User: The target is molybdenum cofactor guanylyltransferase from Magnetococcus marinus.

Target sequence: MLLWKGIPLWQHVFTRMAPQVASLTLLYSGNPTIFPEGLPITADLRRGHLGPLAGVETALTRMRTEWLFTAPVDLPLLPRDCVAQMALRAKQGDVLVVCAESCNRIHGTVALWHRKVLPNVQQALDEKRYGVLDFLRQTGFATCSFMRRDDGVDPFLNLNRPEDFQHLPKD

Starting minibinder sequence: QDDDSSSSSGFESGLIVAAYKPYLLTGDVEEAKEVIREKLESMRKMKPSIVKEILRDALEIMKKYGADEELIRFVEELLNQ

The predicted pose of the binder on its target:
């Protein structure tokens, strides 16, 4: 479990998301005992570690929410108001998915998903089409653009290795 | 085909998912208060300093995006407990 400033990455993301949403759950298919007791954790409904679309299916099925927000656990710089900004875009009512965009890249796993997209997600999974961006291109989506941070770092920088942490701001 | 970070992230990092209700900008203040109470209960085992940070950040969002003043006062009272 990777730490930044003595705190696990998932916890950095959790604490940045928690103010912005009604409730949170961690989707994790590994050994859940590495997480604190009482943390809401569930595994994907489908076996086989099929990627983020399987997580979206699981969450839309179990949480029964009109809108679902998703983010990977390895984005410790997640903007503290990104959900509010993305929700404003979703209110235009012309799409079922709004994705974050920064540095000319679409972050398909940082997204708001309307529950009406569930049949499309299920169909893609049934057809073994697991690519998130391919799914979004076929289904239609909108983007919400985010600027680089004041320190020049991409707010959606994912951290996969300890050496990636050395370039983060101290404070 | 080389190993990439998305495969490794998919097994070890996971995905955080959240039910989004627009409770920060809702016209139903009493429903929003109940959502906040349920959220606090779900975090009761967390370190109190972390819970206060979450409430403080929520308050900043509420003020930035024009939440109902009654809801803002409700959260301010929770911070002062």

Advisor: The structures and binding changes discussed here are all computational predictions, not laboratory measurements.

User: What does Tyr65Met do to the binder?

Advisor: Tyr65, in the binder's third helix, hydrogen-bonds to target Asp81 and lies against Ala84 and Leu88. The variant is predicted to bind worse, so the starting design remains the parent sequence. The binder can no longer be placed reliably, leaving methionine's contacts unknown. Losing the hydroxyl that bonds to the aspartate is a plausible cause.

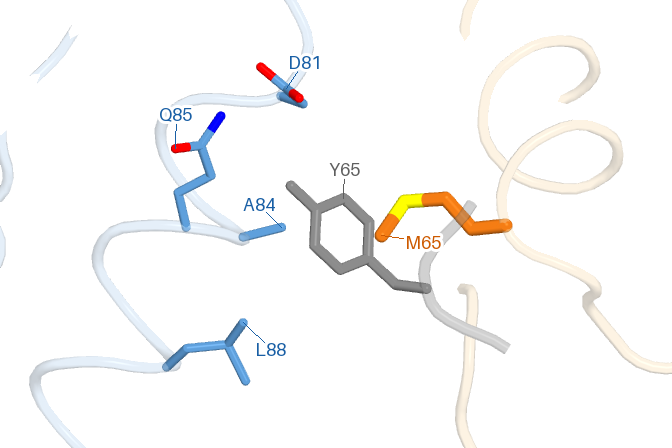
Tyr65Met near target Asp81, Ala84 and Leu88, with the old side chain gray, the new one orange and target residues blue. Here and below, any dashes link polar atoms that lie close in one sampled model; the description keeps to bonds found in a majority of the models.

User: What about Ala19Trp?

Advisor: Ala19, on the binder's strand, makes backbone hydrogen bonds with target Ala22 and Ser23 and touches Thr65. The calculation disfavors this substitution. Tryptophan reaches target Thr25, Arg62 and Met63 and bonds to the backbone of Ala59, but the bond to Ala22 disappears. Accommodating the large ring may disturb the strand's pairing.

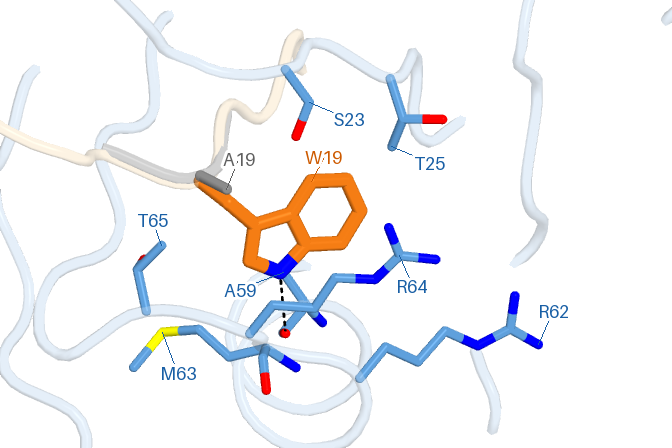
Ala19Trp with target Thr25, Ala59, Arg62 and Met63.

User: How do Tyr20Gly and Tyr65Asp fare together?

Advisor: Tyr20, in the loop after the strand, pairs its backbone with target Trp67 and nestles among that residue, Val83, Ala87 and Leu112. Tyr65 bonds to target Asp81. This variant is predicted to bind far worse, and its position on the target is uncertain. Glycine removes a large nonpolar surface, while aspartate could repel target Asp81, so either may be responsible.

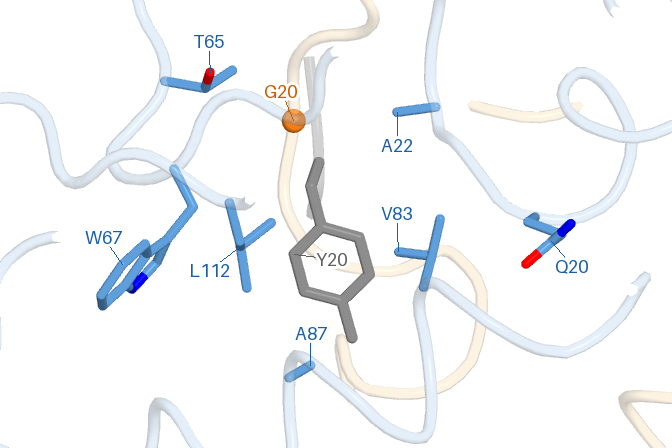
Tyr20Gly with target Trp67, Val83, Ala87 and Leu112.

User: And Ala18Met?

Advisor: On the strand, Ala18 touches target Val21 and Leu24 and shares a backbone hydrogen bond with Phe69. Predicted binding is worse with methionine. It adds contacts with target Met17 and Phe69, but binder Ile16 loses target Met17 and binder Leu15 loses target Leu27. The longer side chain seems to crowd its neighbors.

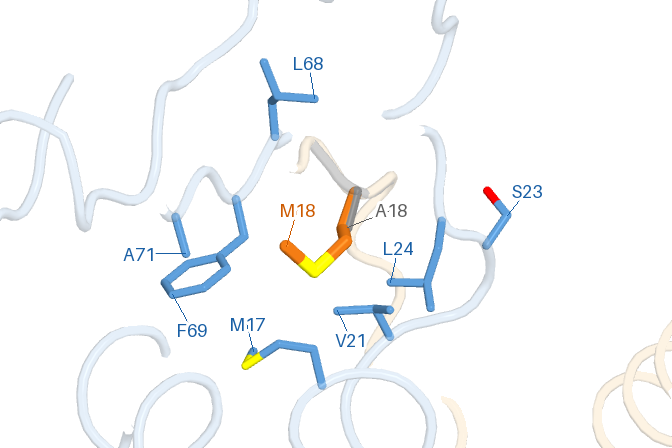
Ala18Met among target Met17, Val21, Leu24 and Phe69.

User: What happens with Ser13Gly plus Lys45Phe?

Advisor: Neither Ser13, in the first helix, nor Lys45, in a loop, keeps a consistent contact with the target. The pair is favored by the calculation, and this variant becomes the parent sequence. Gly13 only grazes target Tyr28, whereas Phe45 settles against target Phe14, Pro36, Gly38 and Leu39. Covering that nonpolar patch is the likelier explanation, though neither substitution is tested alone.

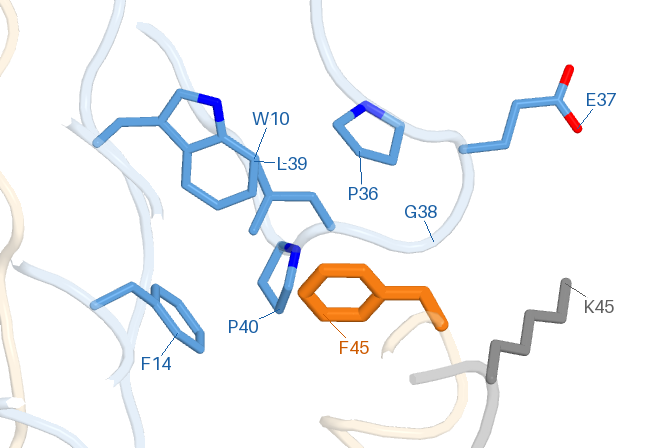
Lys45Phe beside target Phe14, Pro36, Gly38 and Leu39.

User: What does Ile16Phe do?

Advisor: Ile16 points from the strand toward target Val13, Phe14, Met17, Leu24 and Val73, with its backbone bonded to Ala71. The variant is predicted to bind far better, so Phe16 joins Gly13 and Phe45 in the parent sequence. It keeps all those contacts and also reaches target Leu26. The ring probably fills this hydrophobic pocket more completely, outweighing the loss of binder Ala19's backbone bonds to target Ala22 and Ser23.

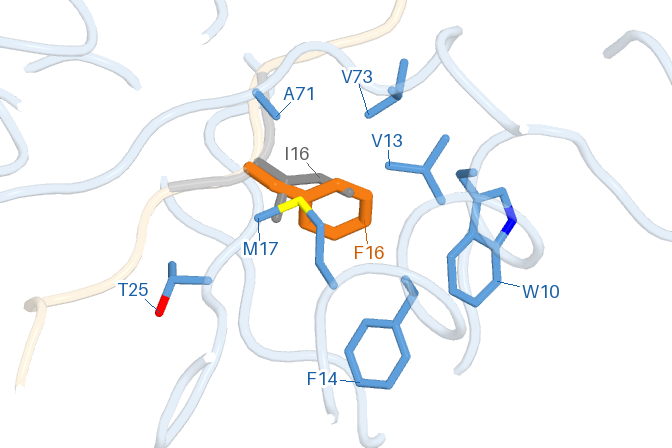
Ile16Phe among target Val13, Phe14, Met17 and Val73.

User: How about Ala58Arg?

Advisor: Ala58, in the third helix, rests on target Pro19. Arginine here is disfavored by the calculation. It keeps that contact and bonds to the backbone of target Val21, but binder Tyr23 loses its hydrogen bond to target Pro19. Fitting a long, charged side chain into this close approach may cost more than the new bond returns.

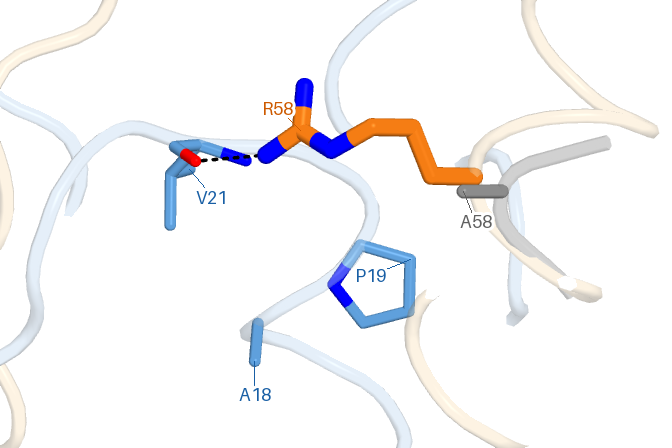
Ala58Arg near target Ala18, Pro19 and Val21.

User: What is the effect of Ala19Phe?

Advisor: In the current parent sequence, Ala19 touches target Met63 and Thr65. With phenylalanine, the binder is predicted to bind far worse. The ring adds target Arg62 and Leu68, yet binder Val17 loses target Met63 and binder Tyr23 loses target Pro19. As with tryptophan, bulk here appears to unsettle the surrounding interface.

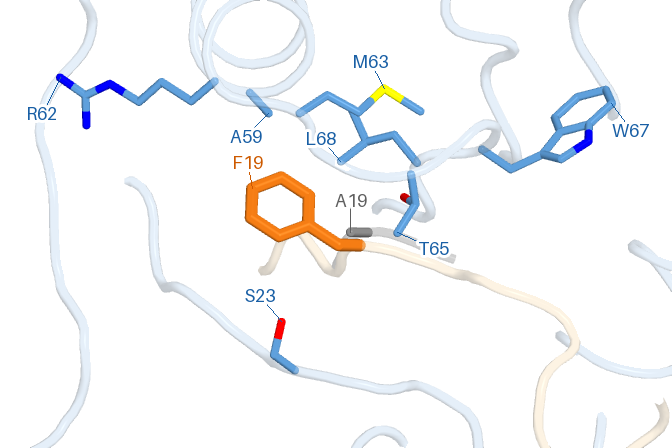
Ala19Phe with target Arg62, Met63, Thr65 and Leu68.

User: And Ala19Tyr combined with Phe45Gln?

Advisor: Ala19 sits against target Met63 and Thr65, while Phe45 covers target Pro36, Gly38 and Leu39. The calculation strongly disfavors the combination. Tyr19 regains backbone bonds to target Ala22 and Ser23 but loses Met63, and Gln45 finds no lasting partner. Both the ring at position 19 and the uncovered nonpolar patch could contribute.

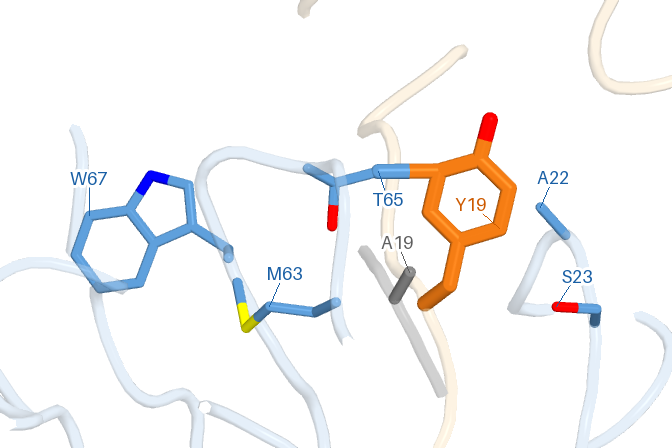
Ala19Tyr near target Ala22, Ser23, Met63 and Thr65.

User: What if Ala19Phe comes with Gln1Asn?

Advisor: Gln1, at the binder's tip, makes no persistent contact, and Ala19 again starts against target Met63 and Thr65. This variant is predicted to bind worse than the parent sequence. Asn1 stays unengaged and Phe19 keeps alanine's partners, but binder Tyr23 again loses contact with target Pro19. The ring is the likely cause; the contacts do not clearly explain why the penalty is smaller than for Ala19Phe alone.

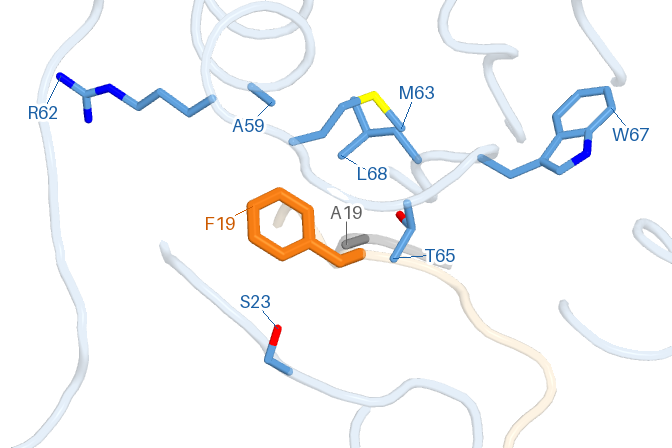
Ala19Phe beside target Met63 and Thr65.

User: How does Ile61Leu compare?

Advisor: Ile61, in the third helix, leans on target Pro19 and Gln20. Predicted binding is about the same, and the parent sequence keeps isoleucine. Leucine holds both contacts and also touches target Asp81, suggesting that a nonpolar side chain of the same size can do the same job.

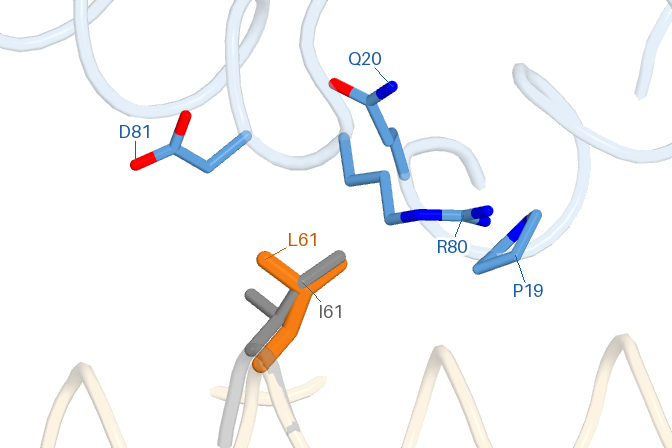
Ile61Leu with target Pro19, Gln20 and Asp81.

User: What about Phe16Ile with Ile61Lys?

Advisor: Phe16 occupies the pocket that includes target Leu24 and Leu26, and Ile61 meets target Pro19 and Gln20. Together the substitutions are predicted to make binding far worse. Ile16 reaches neither leucine, while Lys61 leaves its former partners to touch target Asp81 and bond to the backbone of Arg80. Undoing the earlier gain at position 16 probably explains much of this, so lysine's share is unclear.

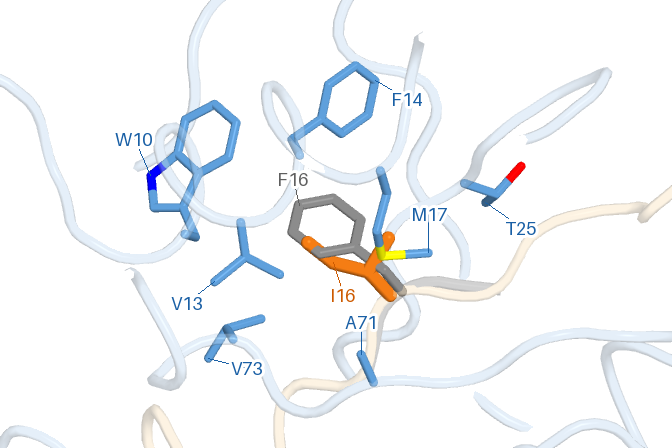
Phe16Ile among target Val13, Phe14, Met17 and Val73.

User: What comes of Leu15Met plus Ala19Phe?

Advisor: Leu15, on the strand, pairs its backbone with target Leu27 and touches Thr70, Ala71 and Pro72. Ala19 contacts target Met63 and Thr65. The variant is strongly disfavored by the calculation. Met15 trades target Ala71 and Pro72 for Gly55, and Phe19 extends to target Arg62 and Leu68 as binder Val17 loses target Met63. Ala19Phe alone fares similarly, so methionine need not be at fault.

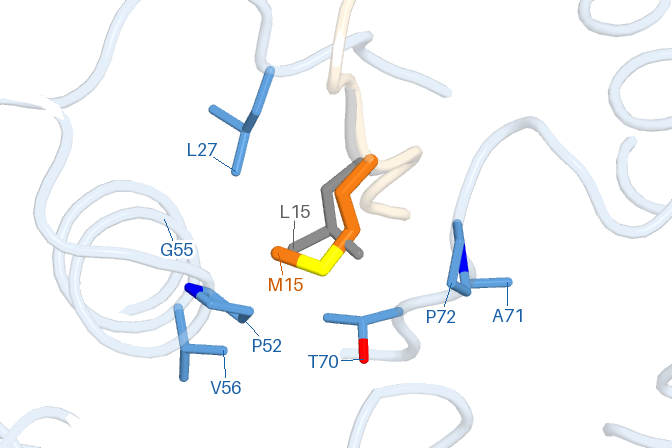
Leu15Met near target Leu27, Gly55, Thr70 and Pro72.

User: And Val17Leu together with Tyr65Leu?

Advisor: Val17, in mid-strand, makes a backbone bond with target Thr25 and touches Leu27, Ala59 and Met63. Tyr65 bonds to target Asp81 and touches Ala84. The pair is predicted to bind far worse. Leu17 keeps the backbone bond but loses its packing against target Thr25 and Met63, and Leu65 merely brushes target Ala84. Poorer strand fit and the missing bond to the aspartate are both plausible causes that this variant cannot separate.

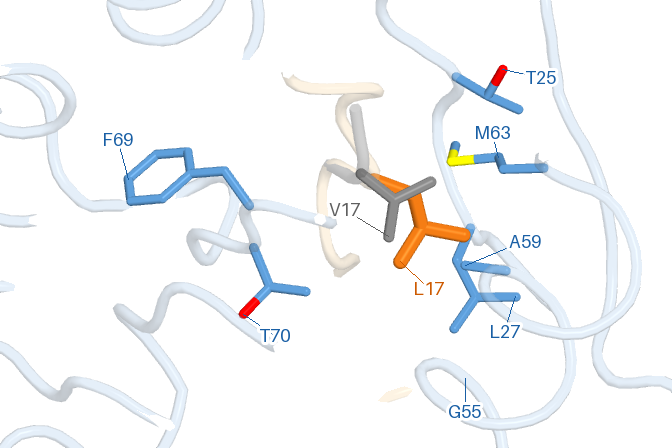
Val17Leu with target Thr25, Leu27, Ala59 and Met63.

User: What does Ile61Ala do?

Advisor: Ile61 gives the third helix contacts with target Pro19 and Gln20. The calculation strongly disfavors alanine, which maintains no contact with the target. Since leucine is tolerated, this position seems to need enough nonpolar bulk to span the gap.

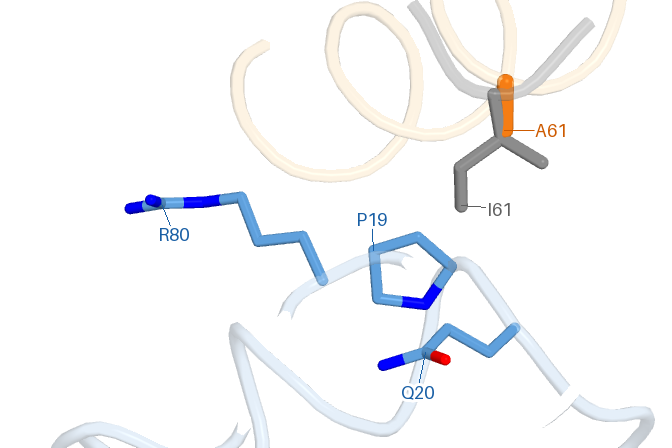
Ile61Ala near target Pro19, Gln20 and Arg80.

User: How about Lys64Arg?

Advisor: Lys64, also in the third helix, forms a salt bridge with target Asp81. The prediction is essentially unchanged, so lysine stays. Arginine makes the same bridge, which suggests that either positive side chain serves.

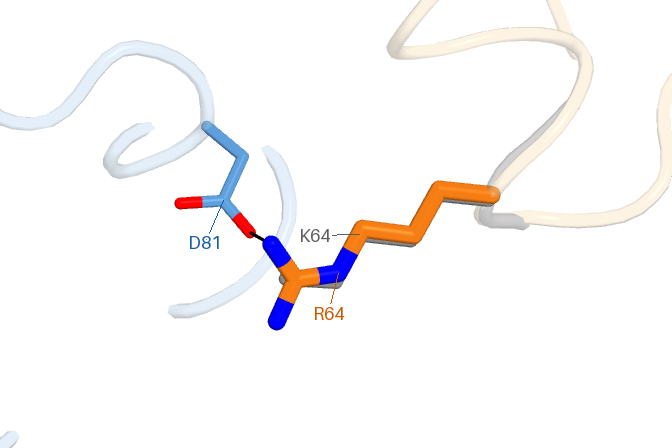
Lys64Arg beside target Asp81.

User: What happens with Ser8Ala and Leu15Met?

Advisor: Ser8, in the first helix, has no regular target partner, while Leu15 bonds to target Leu27 and touches Thr70, Ala71 and Pro72. This variant is predicted to bind about as well as the parent sequence and is not carried forward. Ala8 remains unengaged, and Met15 keeps the backbone bond while lying against target Pro52, Gly55 and Thr70. One set of contacts apparently compensates for the other.

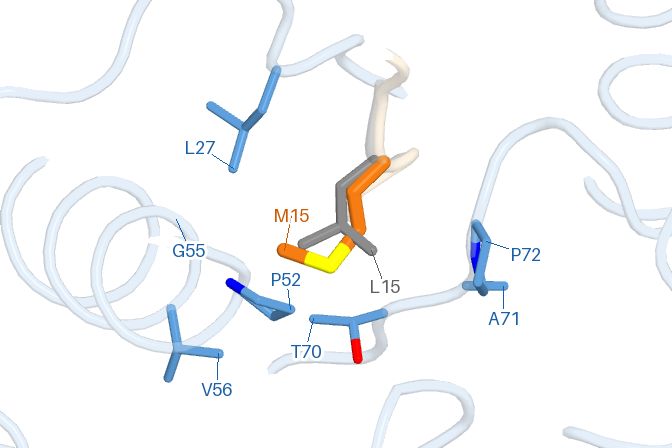
Leu15Met with target Leu27, Pro52, Gly55 and Thr70.

User: Which design comes out best overall?

Advisor: The one carrying Ser13Gly, Ile16Phe and Lys45Phe. It is predicted to bind far better than the starting design, with a confidently modelled interface.

Final sequence: QDDDSSSSSGFEGGLFVAAYKPYLLTGDVEEAKEVIREKLESMRFMKPSIVKEILRDALEIMKKYGADEELIRFVEELLNQ

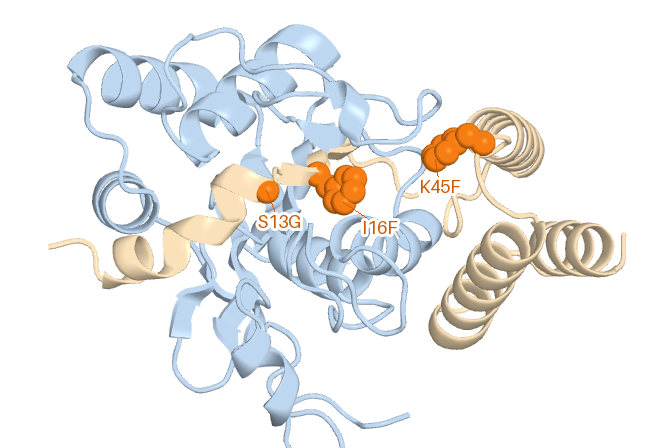
The final complex, with the target pale blue, the binder pale orange and side chains that differ from the start as orange spheres.

User: What does this target want from a binder?

Advisor: The predictions favor a strand, binder positions 15 to 19, that hydrogen-bonds to the target's backbone and matches each side chain to the available room. Phenylalanine is preferred at 16, in the pocket lined by target Val13, Phe14, Met17, Leu24, Leu26 and Val73, whereas alanine is preferred at 18 and 19. Position 15 appears to accept leucine or methionine. Binder Val17, Tyr20 and Phe45, the last covering target Pro36, Gly38 and Leu39, look worth keeping, although the evidence for them, as for Gly13, comes from paired substitutions.

On the third helix, the predictions favor alanine over arginine at 58 and isoleucine or leucine at 61, both against target Pro19. Target Asp81 is best served by lysine or arginine at 64 and tyrosine at 65.

They argue against shrinking position 61, replacing Tyr65, lengthening position 18 or putting an aromatic ring at 19. Added bulk appears to help where it fills a nonpolar pocket or covers an open patch, and to hurt where it crowds neighbors that already fit.